The problem at this site was one of finding grip on a surface that was mostly polar but uncharged. Asparagine, serine and threonine side chains dominated it, with only a few aromatic rings and isolated charges between them. The target was a MoaD/ThiS family protein from Aeromonas, a family of small sulfur carriers with a ubiquitin-like fold. The binder was a nanobody, numbered here sequentially along its chain rather than by an antibody scheme.

Target sequence: MNEINVSVSVPKAIGESSKITMFGTDSVFNIITNNTSSDVYERIFTNERKFNRFVLVYLNGERIKEPSTMLSNINNEIDIIIPMAGG

Starting binder sequence: QVQLVESGGGVVQPGRSLRLSCAASGSLSSLNVIGWYRQAPGKQRELVASINLGVGLINYADSVKGRFTISRDNSKNTMYLQMNSLKPEDTAVYYCYANKLEGYTDGIRPIVQYWGQGTQVTVSS

Modelled complex:
């Protein structure tokens, strides 16, 4: 079995970060929705399973645009950034 | 603690169906996510289907959408994976999975994961 480590860092204003060890790999979407509370992931994703337009998501320091992006490293950092942009 | 035991695997011809069951030793309703992963020979384990029990969000791998259906029966502490229109590519060991979101610890929420031992599904002519 291939274990990977994943951290999901969210701004404290929207919720709590998560840290998990998994067997195998998964998409960013599945990881976030299955390892954060609904209060958190409902702010990250639209009903169409896309990133909210006001949310920046980074995987290992690189901006990603598709929630279906698969993890590829043994250690993975998913960083959620919500800029304080006015309407 | 939750213990998960899978059943229902076997050898079937392409185009046929199987239903996997996963019996849990504890209540499913206390969990955050339940679901199924699979691992084919030489490949990494991948999500097949999951239910987020808080809001009922169901996730499927793209390769199984429209063919597989995840469900649960809380009165029996059992979840199911109905696998229709099976293809050789579905051949894998299927694992029952659950997790639980634990209490707060210094800004990090602990995640407890539970895995079954797996059941083999082989689709071949």
């Amino acid at each position: 079995m291939n274990e990977i480590n994943v951290s999901v860092s969210v701004p404290k204003a929207i919720g709590e970060s998560s840290k998990i060890t998994m067997f195998g790999t998964d998409s960013v979407f599945n990881i976030i929705t299955n390892n954060t509370s609904s209060d958190v992931y409902e702010r990250i994703f639209t009903n169409e399973r896309k990133f909210n337009r006001f949310v920046l998501v980074y995987l290992n320091g690189e901006r990603i645009k598709e929630p279906s992006t698969m993890l590829s490293n043994i250690n993975n950092e998913i960083d959620i950034i919500i800029p304080m942009a006015g309407g | 603690q939750v213990q998960l035991v899978e059943s229902g695997g076997g050898v079937v011809q392409p185009g046929r169906s199987l239903r996997l069951s996963c019996a849990a030793s504890g209540s499913l309703s206390s969990l955050n996510v339940i679901g199924w992963y699979r691992q084919a020979p030489g490949k990494q384990r991948e999500l097949v289907a999951s239910i987020n029990l808080g809001v009922g969000l169901i996730n499927y791998a793209d390769s199984v959408k429209g063919r597989f259906t995840i469900s649960r029966d809380n009165s029996k502490n059992t979840m199911y994976l109905q696998m229709n229109s099976l293809k050789p590519e579905d051949t894998a060991v299927y694992y029952c999975y659950a997790n639980k979101l634990e209490g707060y610890t210094d800004g990090i929420r602990p995640i407890v994961q539970y895995w079954g031992q797996g059941t083999q599904v082989t689709v071949s002519s």

On the target, a helical stretch offered Phe29, Asn30, Thr33, Asn34, Asn35, Ser38 and Tyr41. Neighboring strands contributed Ser18, Lys19, Ile20, Thr21 and Phe23, and loops added Glu16, Ser17 and Arg49. A binder therefore had to satisfy many polar groups while using the few apolar patches well. Every structure and every outcome described below was computed, and none was measured. The starting design, the first reference, had no reliably predicted binding mode.

### Candidate 1: Y97W and G103S

Candidate 1 carried two CDR3 mutations, Y97W and G103S. It was predicted to bind better than the starting design and became the reference. No earlier contacts could be trusted for comparison. In the new model, binder Trp97 only grazed target Asn34, and Ser103 had no lasting contact with the target. These contacts were too slight to explain the gain, and the two mutations were not separated.

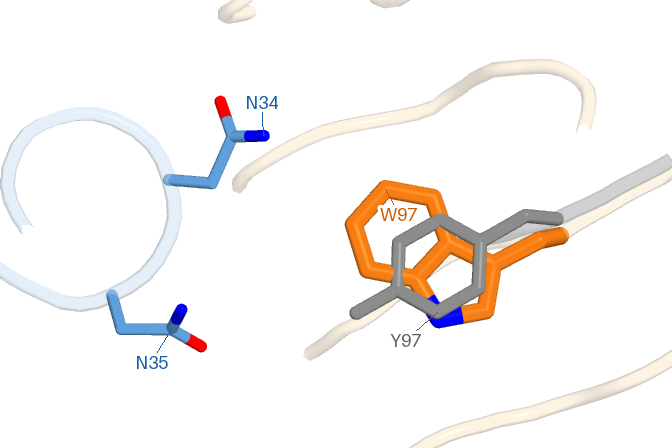
Figure 1. Close-up of Y97W, with the old side chain in gray, the new one in orange and target residues Asn34 and Asn35 in blue. These views use one predicted model apiece and draw its polar contacts as dashes; only those that persist from model to model count as bonds in the text.

### Candidate 2: N32R and N99L

The next pair was N32R in CDR1 and N99L in CDR3. Candidate 2 far outperformed the reference in silico and replaced it. Asn32 had used its side chain to hydrogen-bond to the backbone of target Asn34. Arg32 instead reached the backbones of Thr33 and Thr36 and lay against Asn34. Asn99 gave up hydrogen bonds to Asn35 and to the backbone of Asn34, and Leu99 made only light contact with Ile20, Asn34 and Asn35.

The binder also shifted. Asn52 gained a hydrogen bond to Asn34, while Val55 packed against Thr33 and bonded to Tyr41 through its own backbone. In exchange, Leu57 lost Thr33, Asn59 lost a hydrogen bond to Arg49, and Ile108 lost Lys19. The longer, multiply hydrogen-bonding arginine probably suited this polar helix, but the gain belonged to the pair.

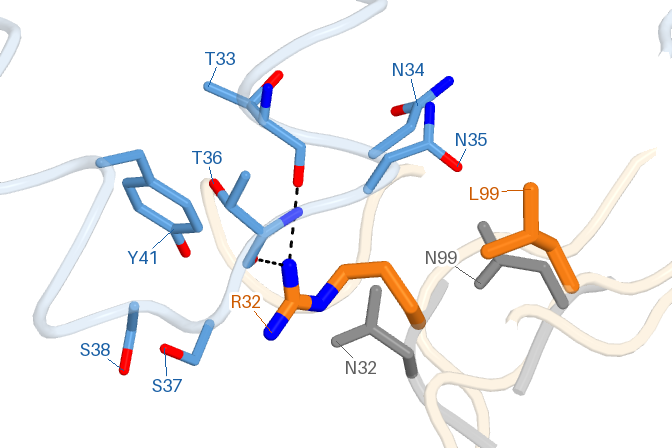
Figure 2. Close-up of N32R and N99L with target residues Thr33, Asn34, Asn35, Thr36, Ser37, Ser38 and Tyr41.

### Candidate 3: L57Y and L99F

L57Y in CDR2 was combined with L99F in CDR3. The result was a poorer predicted binder, and the reference was kept. Leu57 had packed on target Phe29, and Leu99 had lightly touched Ile20, Asn34 and Asn35. In the new model the nanobody docked differently: Tyr57 lay against Gly61 and Glu62, and Phe99 against Tyr58, Asp79 and Ile81. The added aromatic bulk may have favored this other surface, though neither mutation was tested alone.

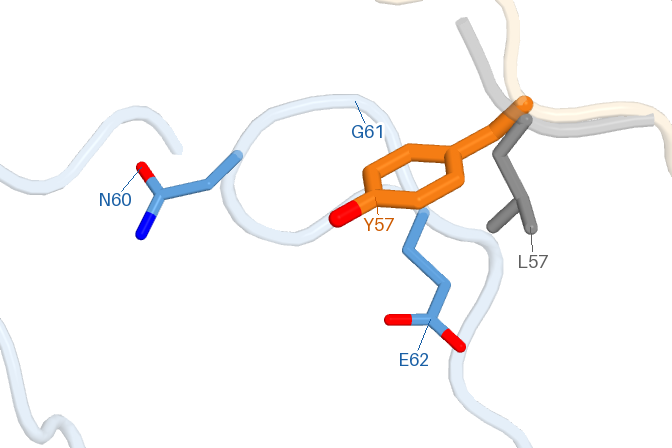
Figure 3. Close-up of L57Y, the old binder laid onto the new pose, with target residues Asn60, Gly61 and Glu62.

### Candidate 4: I111L

I111L was a single mutation in CDR3. It was predicted to destabilize the complex severely, so the reference stood. Ile111 had packed against target Ser18, Ile20 and Asn35, whereas the leucine variant gave no dependable binding mode. Both side chains are apolar and have the same number of atoms, so the likely issue was shape: isoleucine branches closer to the backbone than leucine.

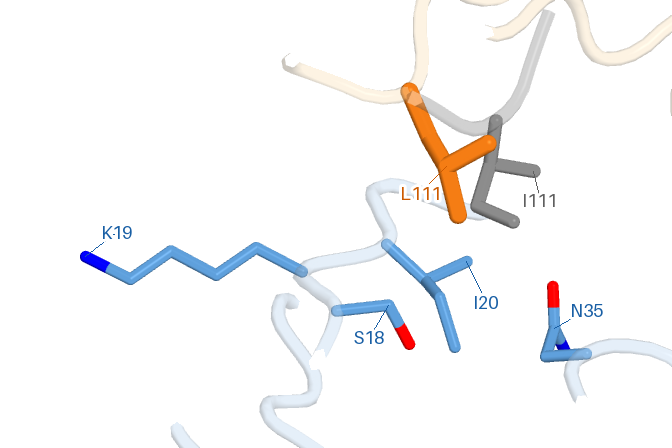
Figure 4. Close-up of I111L with target residues Ser18, Lys19, Ile20 and Asn35.

### Candidate 5: G107D and R109L

Candidate 5 combined two CDR3 mutations, G107D and R109L. It was predicted to bind far worse and was not carried forward. Gly107 had brushed target Glu16 and Ser17, and Arg109 had shared a backbone-to-backbone hydrogen bond with Ser17. No reliable placement survived. Together the mutations added a negative charge and removed a positive one near acidic Glu16, a plausible source of the loss.

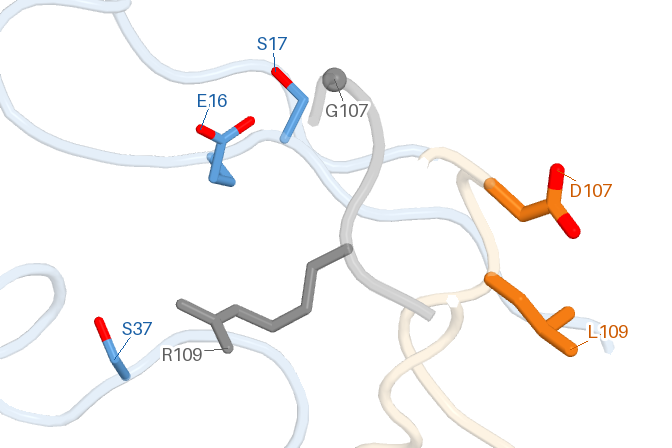
Figure 5. Close-up of R109L and G107D, the variant laid onto the earlier design's pose, with target residues Glu16, Ser17 and Ser37.

### Candidate 6: N59Q and D106Y

N59Q in CDR2 was paired with D106Y in CDR3. Candidate 6 fell far short of the reference in silico, and the reference remained in place. Asn59 had only skimmed target Asn30, and Asp106 had only skimmed Glu16. The prediction no longer settled on one arrangement, yet such faint contacts did not account for so large a drop.

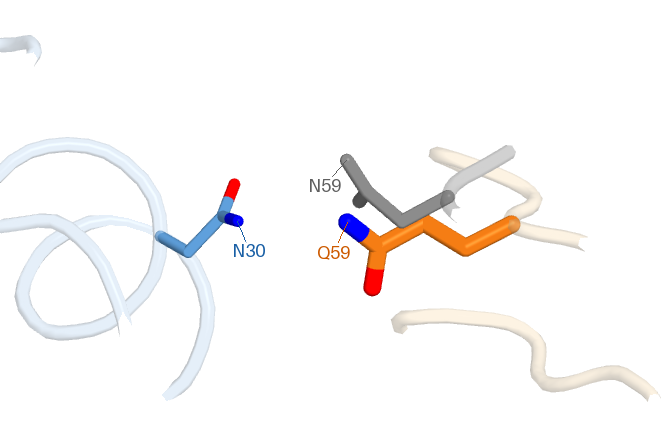
Figure 6. Close-up of N59Q with target residue Asn30.

### Candidate 7: I108V and R109P

Two adjacent CDR3 residues changed here, through I108V and R109P. The pair was predicted to destabilize the complex badly, leaving the reference as it was. Ile108 had packed on target Ser17 and Ser18, next to the backbone pairing of Arg109 with Ser17. Neither contact could be traced in the variant. Valine offered less apolar surface, and proline, like leucine at this position before it, removed the positive charge near Glu16. Either could have contributed.

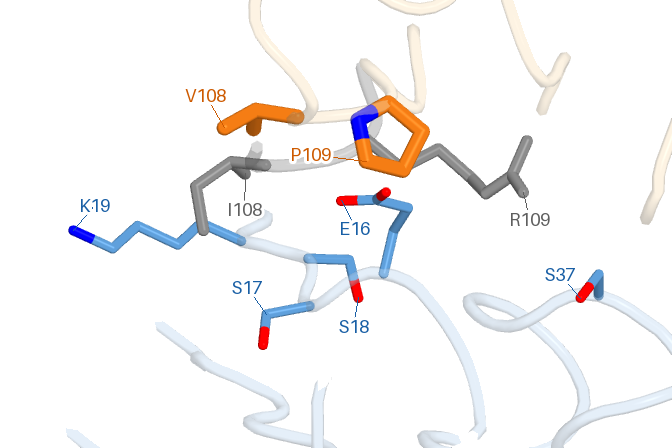
Figure 7. Close-up of R109P and I108V, the variant laid onto the earlier design's pose, with target residues Glu16, Ser17, Ser18, Lys19 and Ser37.

### Candidate 8: L57Y and L101T

L57Y returned, this time with L101T in CDR3. It was a far poorer predicted binder, and the reference was retained. Leu57 had covered target Phe29, while Leu101 had packed on Asn35 and Thr36. The model lost its defined interface. Threonine is smaller and more polar than leucine, which may have weakened packing at 101, but L57Y could equally have been responsible.

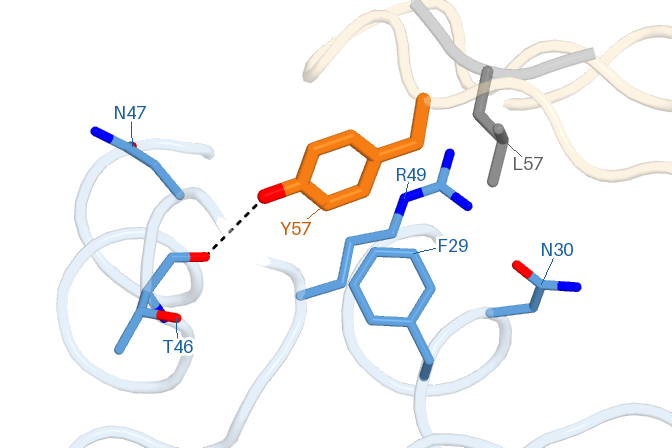
Figure 8. Close-up of L57Y with target residues Phe29, Asn30, Thr46, Asn47 and Arg49.

### Candidate 9: W97Y

W97Y, a lone CDR3 mutation, restored the original tyrosine. It was predicted to bind far worse, and Trp97 stayed in the reference. Trp97 had no lasting contact with the target in the reference, so the contacts did not explain why its loss left the binding mode unresolved. An indirect role, such as supporting the loop, was possible but not shown.

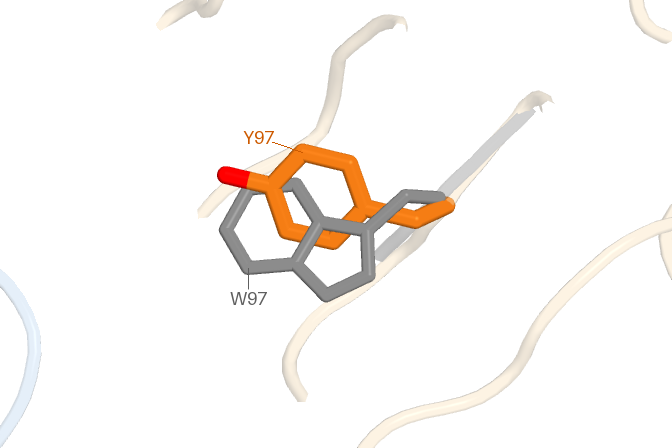
Figure 9. Close-up of W97Y, the variant laid onto the earlier design's pose, with no target residue close enough to be drawn.

### Candidate 10: G54S and L101V

G54S in CDR2 accompanied L101V in CDR3. This candidate greatly underperformed in silico and was set aside. The backbone of Gly54 had hydrogen-bonded to target Tyr41, and Leu101 had packed on Asn35 and Thr36. Neither interaction remained identifiable. Valine is apolar but smaller than leucine, so reduced packing may have mattered, as may the side chain added at 54.

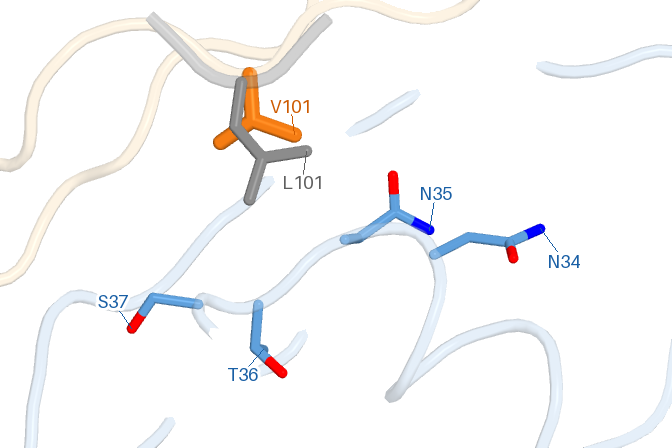
Figure 10. Close-up of L101V, the variant laid onto the earlier design's pose, with target residues Asn34, Asn35, Thr36 and Ser37.

### Candidate 11: R32K and T105V

R32K in CDR1 was tried with T105V in CDR3. The combination was predicted to be far worse at binding, and the reference did not change. Arg32 had hydrogen-bonded to the backbones of target Thr33 and Thr36 and packed on Asn34, while Thr105 had packed on Glu16. Lysine keeps the charge but has fewer hydrogen-bonding groups, and valine lacks threonine's hydroxyl. Either difference might have contributed to the lost binding mode.

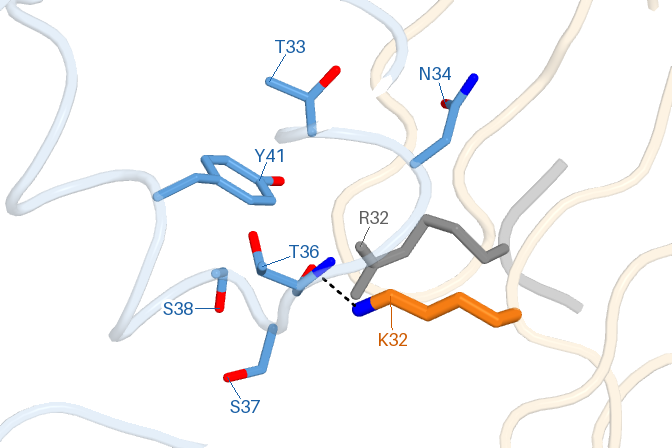
Figure 11. Close-up of R32K with target residues Thr33, Asn34, Thr36, Ser37, Ser38 and Tyr41.

### Candidate 12: L57Y and L101H

L57Y appeared again, now beside L101H. The complex was predicted to be strongly destabilized, and the reference was preserved. The contacts at stake were again Leu57 on target Phe29 and Leu101 on Asn35 and Thr36, and no trustworthy interface replaced them. Histidine is more polar than leucine and probably packed less favorably, although the effect of Tyr57 could not be separated.

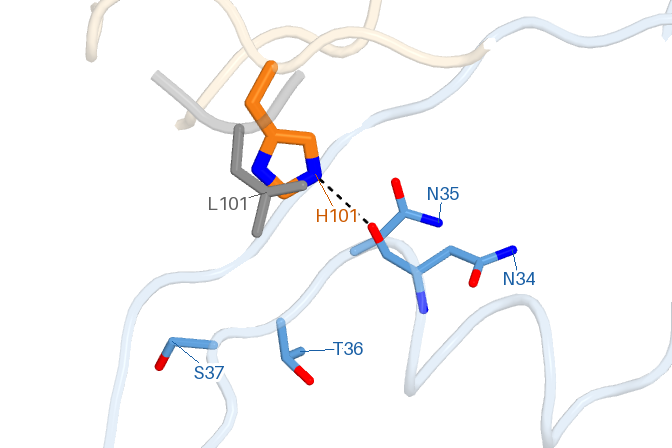
Figure 12. Close-up of L101H with target residues Asn34, Asn35, Thr36 and Ser37.

### Candidate 13: G54R and V55L

The neighboring CDR2 mutations G54R and V55L were made together. They produced a far poorer predicted binder, so the reference carried on. Gly54 and Val55 had each hydrogen-bonded to target Tyr41 through the backbone, and Val55 had also packed on Thr33 and Tyr41. With both residues enlarged, the model became indefinite. Extra bulk in this close-packed stretch was a reasonable suspect.

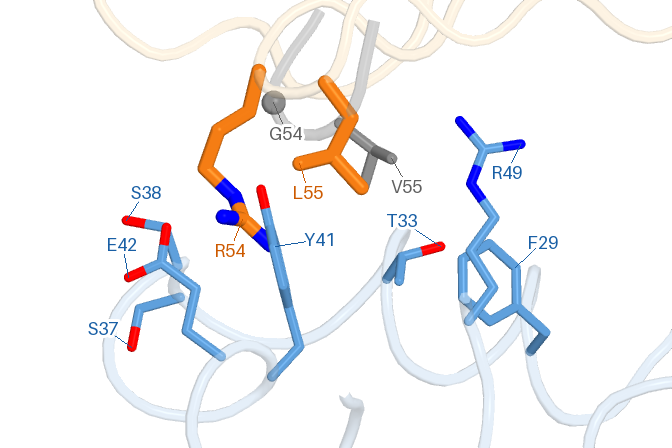
Figure 13. Close-up of V55L and G54R, the variant laid onto the earlier design's pose, with target residues Phe29, Thr33, Ser37, Ser38, Tyr41, Glu42 and Arg49.

### Candidate 14: G56D

G56D was a single CDR2 mutation. It was predicted to bind better and became the reference. Gly56 had made no lasting contact with the target, whereas Asp56 came just within reach of Arg49. Opposite charges may have helped, though the contact was slight. The backbone hydrogen bond from Val55 to Tyr41 disappeared, so that bond was not essential to the predicted gain.

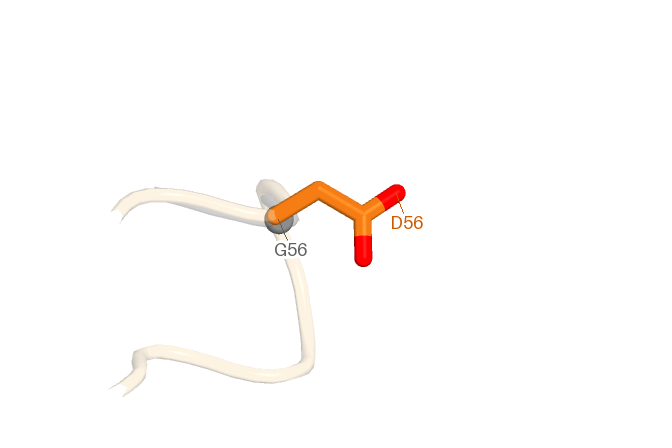
Figure 14. Close-up of G56D, with no target residue close enough to be drawn.

### Candidate 15: L57D

L57D changed position 57 by itself. The mutation was predicted to bind far worse, and Leu57 was kept. In the reference, Leu57 packed on target Phe29 and Arg49, and the aspartate variant had no dependable binding mode. A short, charged side chain was a poor substitute for apolar packing on Phe29, and the nearby positive charge of Arg49 evidently did not compensate.

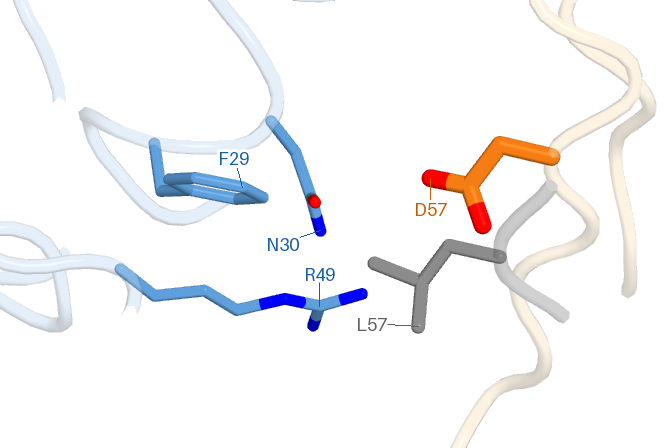
Figure 15. Close-up of L57D with target residues Phe29, Asn30 and Arg49.

### Candidate 16: Y104L and G107E

Y104L and G107E were both CDR3 mutations. Together they were predicted to bind worse, and the reference was left unchanged. Tyr104 and Leu104 alike only brushed target Glu16. Gly107 had lightly touched Glu16 and Ser17, while Glu107 kept only the touch on Glu16. Placing another negative charge there may have been unfavorable, but the pair was not separated.

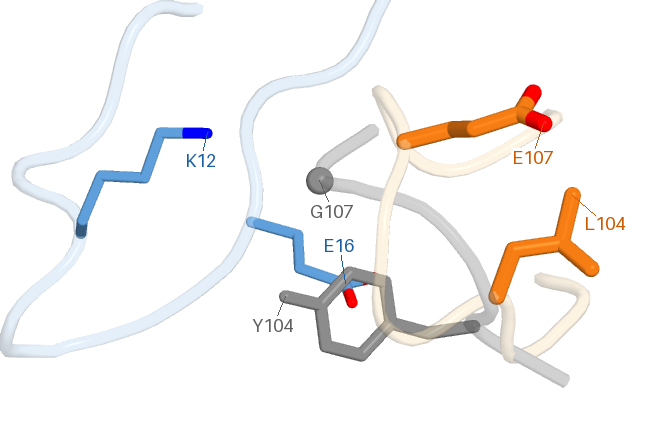
Figure 16. Close-up of G107E and Y104L with target residues Lys12 and Glu16.

### The final reference and what the target favored

The best design overall was candidate 14, which carried N32R, G56D, Y97W, N99L and G103S. It was predicted to bind far better than the starting design, with a confidently modeled interface.

Final binder sequence: QVQLVESGGGVVQPGRSLRLSCAASGSLSSLRVIGWYRQAPGKQRELVASINLGVDLINYADSVKGRFTISRDNSKNTMYLQMNSLKPEDTAVYYCWALKLESYTDGIRPIVQYWGQGTQVTVSS

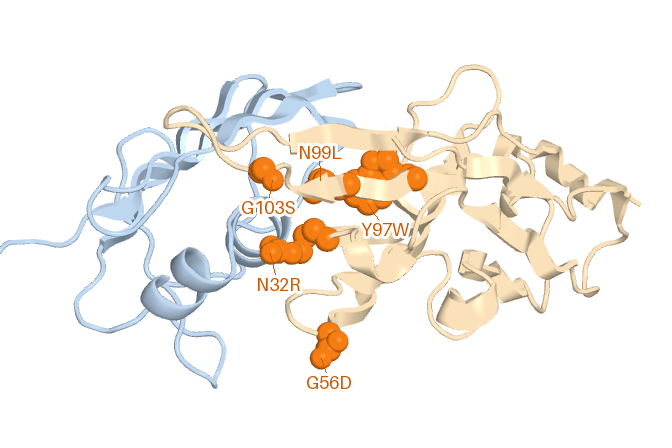
Figure 17. The whole final complex, target in pale blue and binder in pale orange, with the side chains that differ from the start as orange spheres.

The predictions favored a binder that joined hydrogen bonds to the target's helix with compact apolar packing. At 32, arginine served the backbones of Thr33 and Thr36, and lysine was no proven substitute. Asn52 hydrogen-bonded to Thr33 and Asn34. Leucine was favored at 57, over Phe29 and Arg49: aspartate failed there alone, and tyrosine failed in every pairing. Leucine was also retained at 101, where threonine, valine and histidine all failed, though always alongside another mutation. Position 111 called for isoleucine specifically.

Near Glu16, the predictions favored keeping Arg109, which formed a salt bridge with it in the final model, and avoiding added acids at 107. The evidence at both positions came from paired mutations. Bulk at 54 and 55 was likewise best avoided, with the same caution. An acid was favored at 56, close to Arg49, but not at 57.

Tryptophan at 97 was strongly favored for reasons the contacts did not reveal. Framework residues Tyr37, Arg45 and Trp115 packed on Phe23, Gln44 hydrogen-bonded to the backbone of Met1, and Gln113 to that of Thr21. None of these was varied, so the predictions favored leaving them in place without showing that they were required.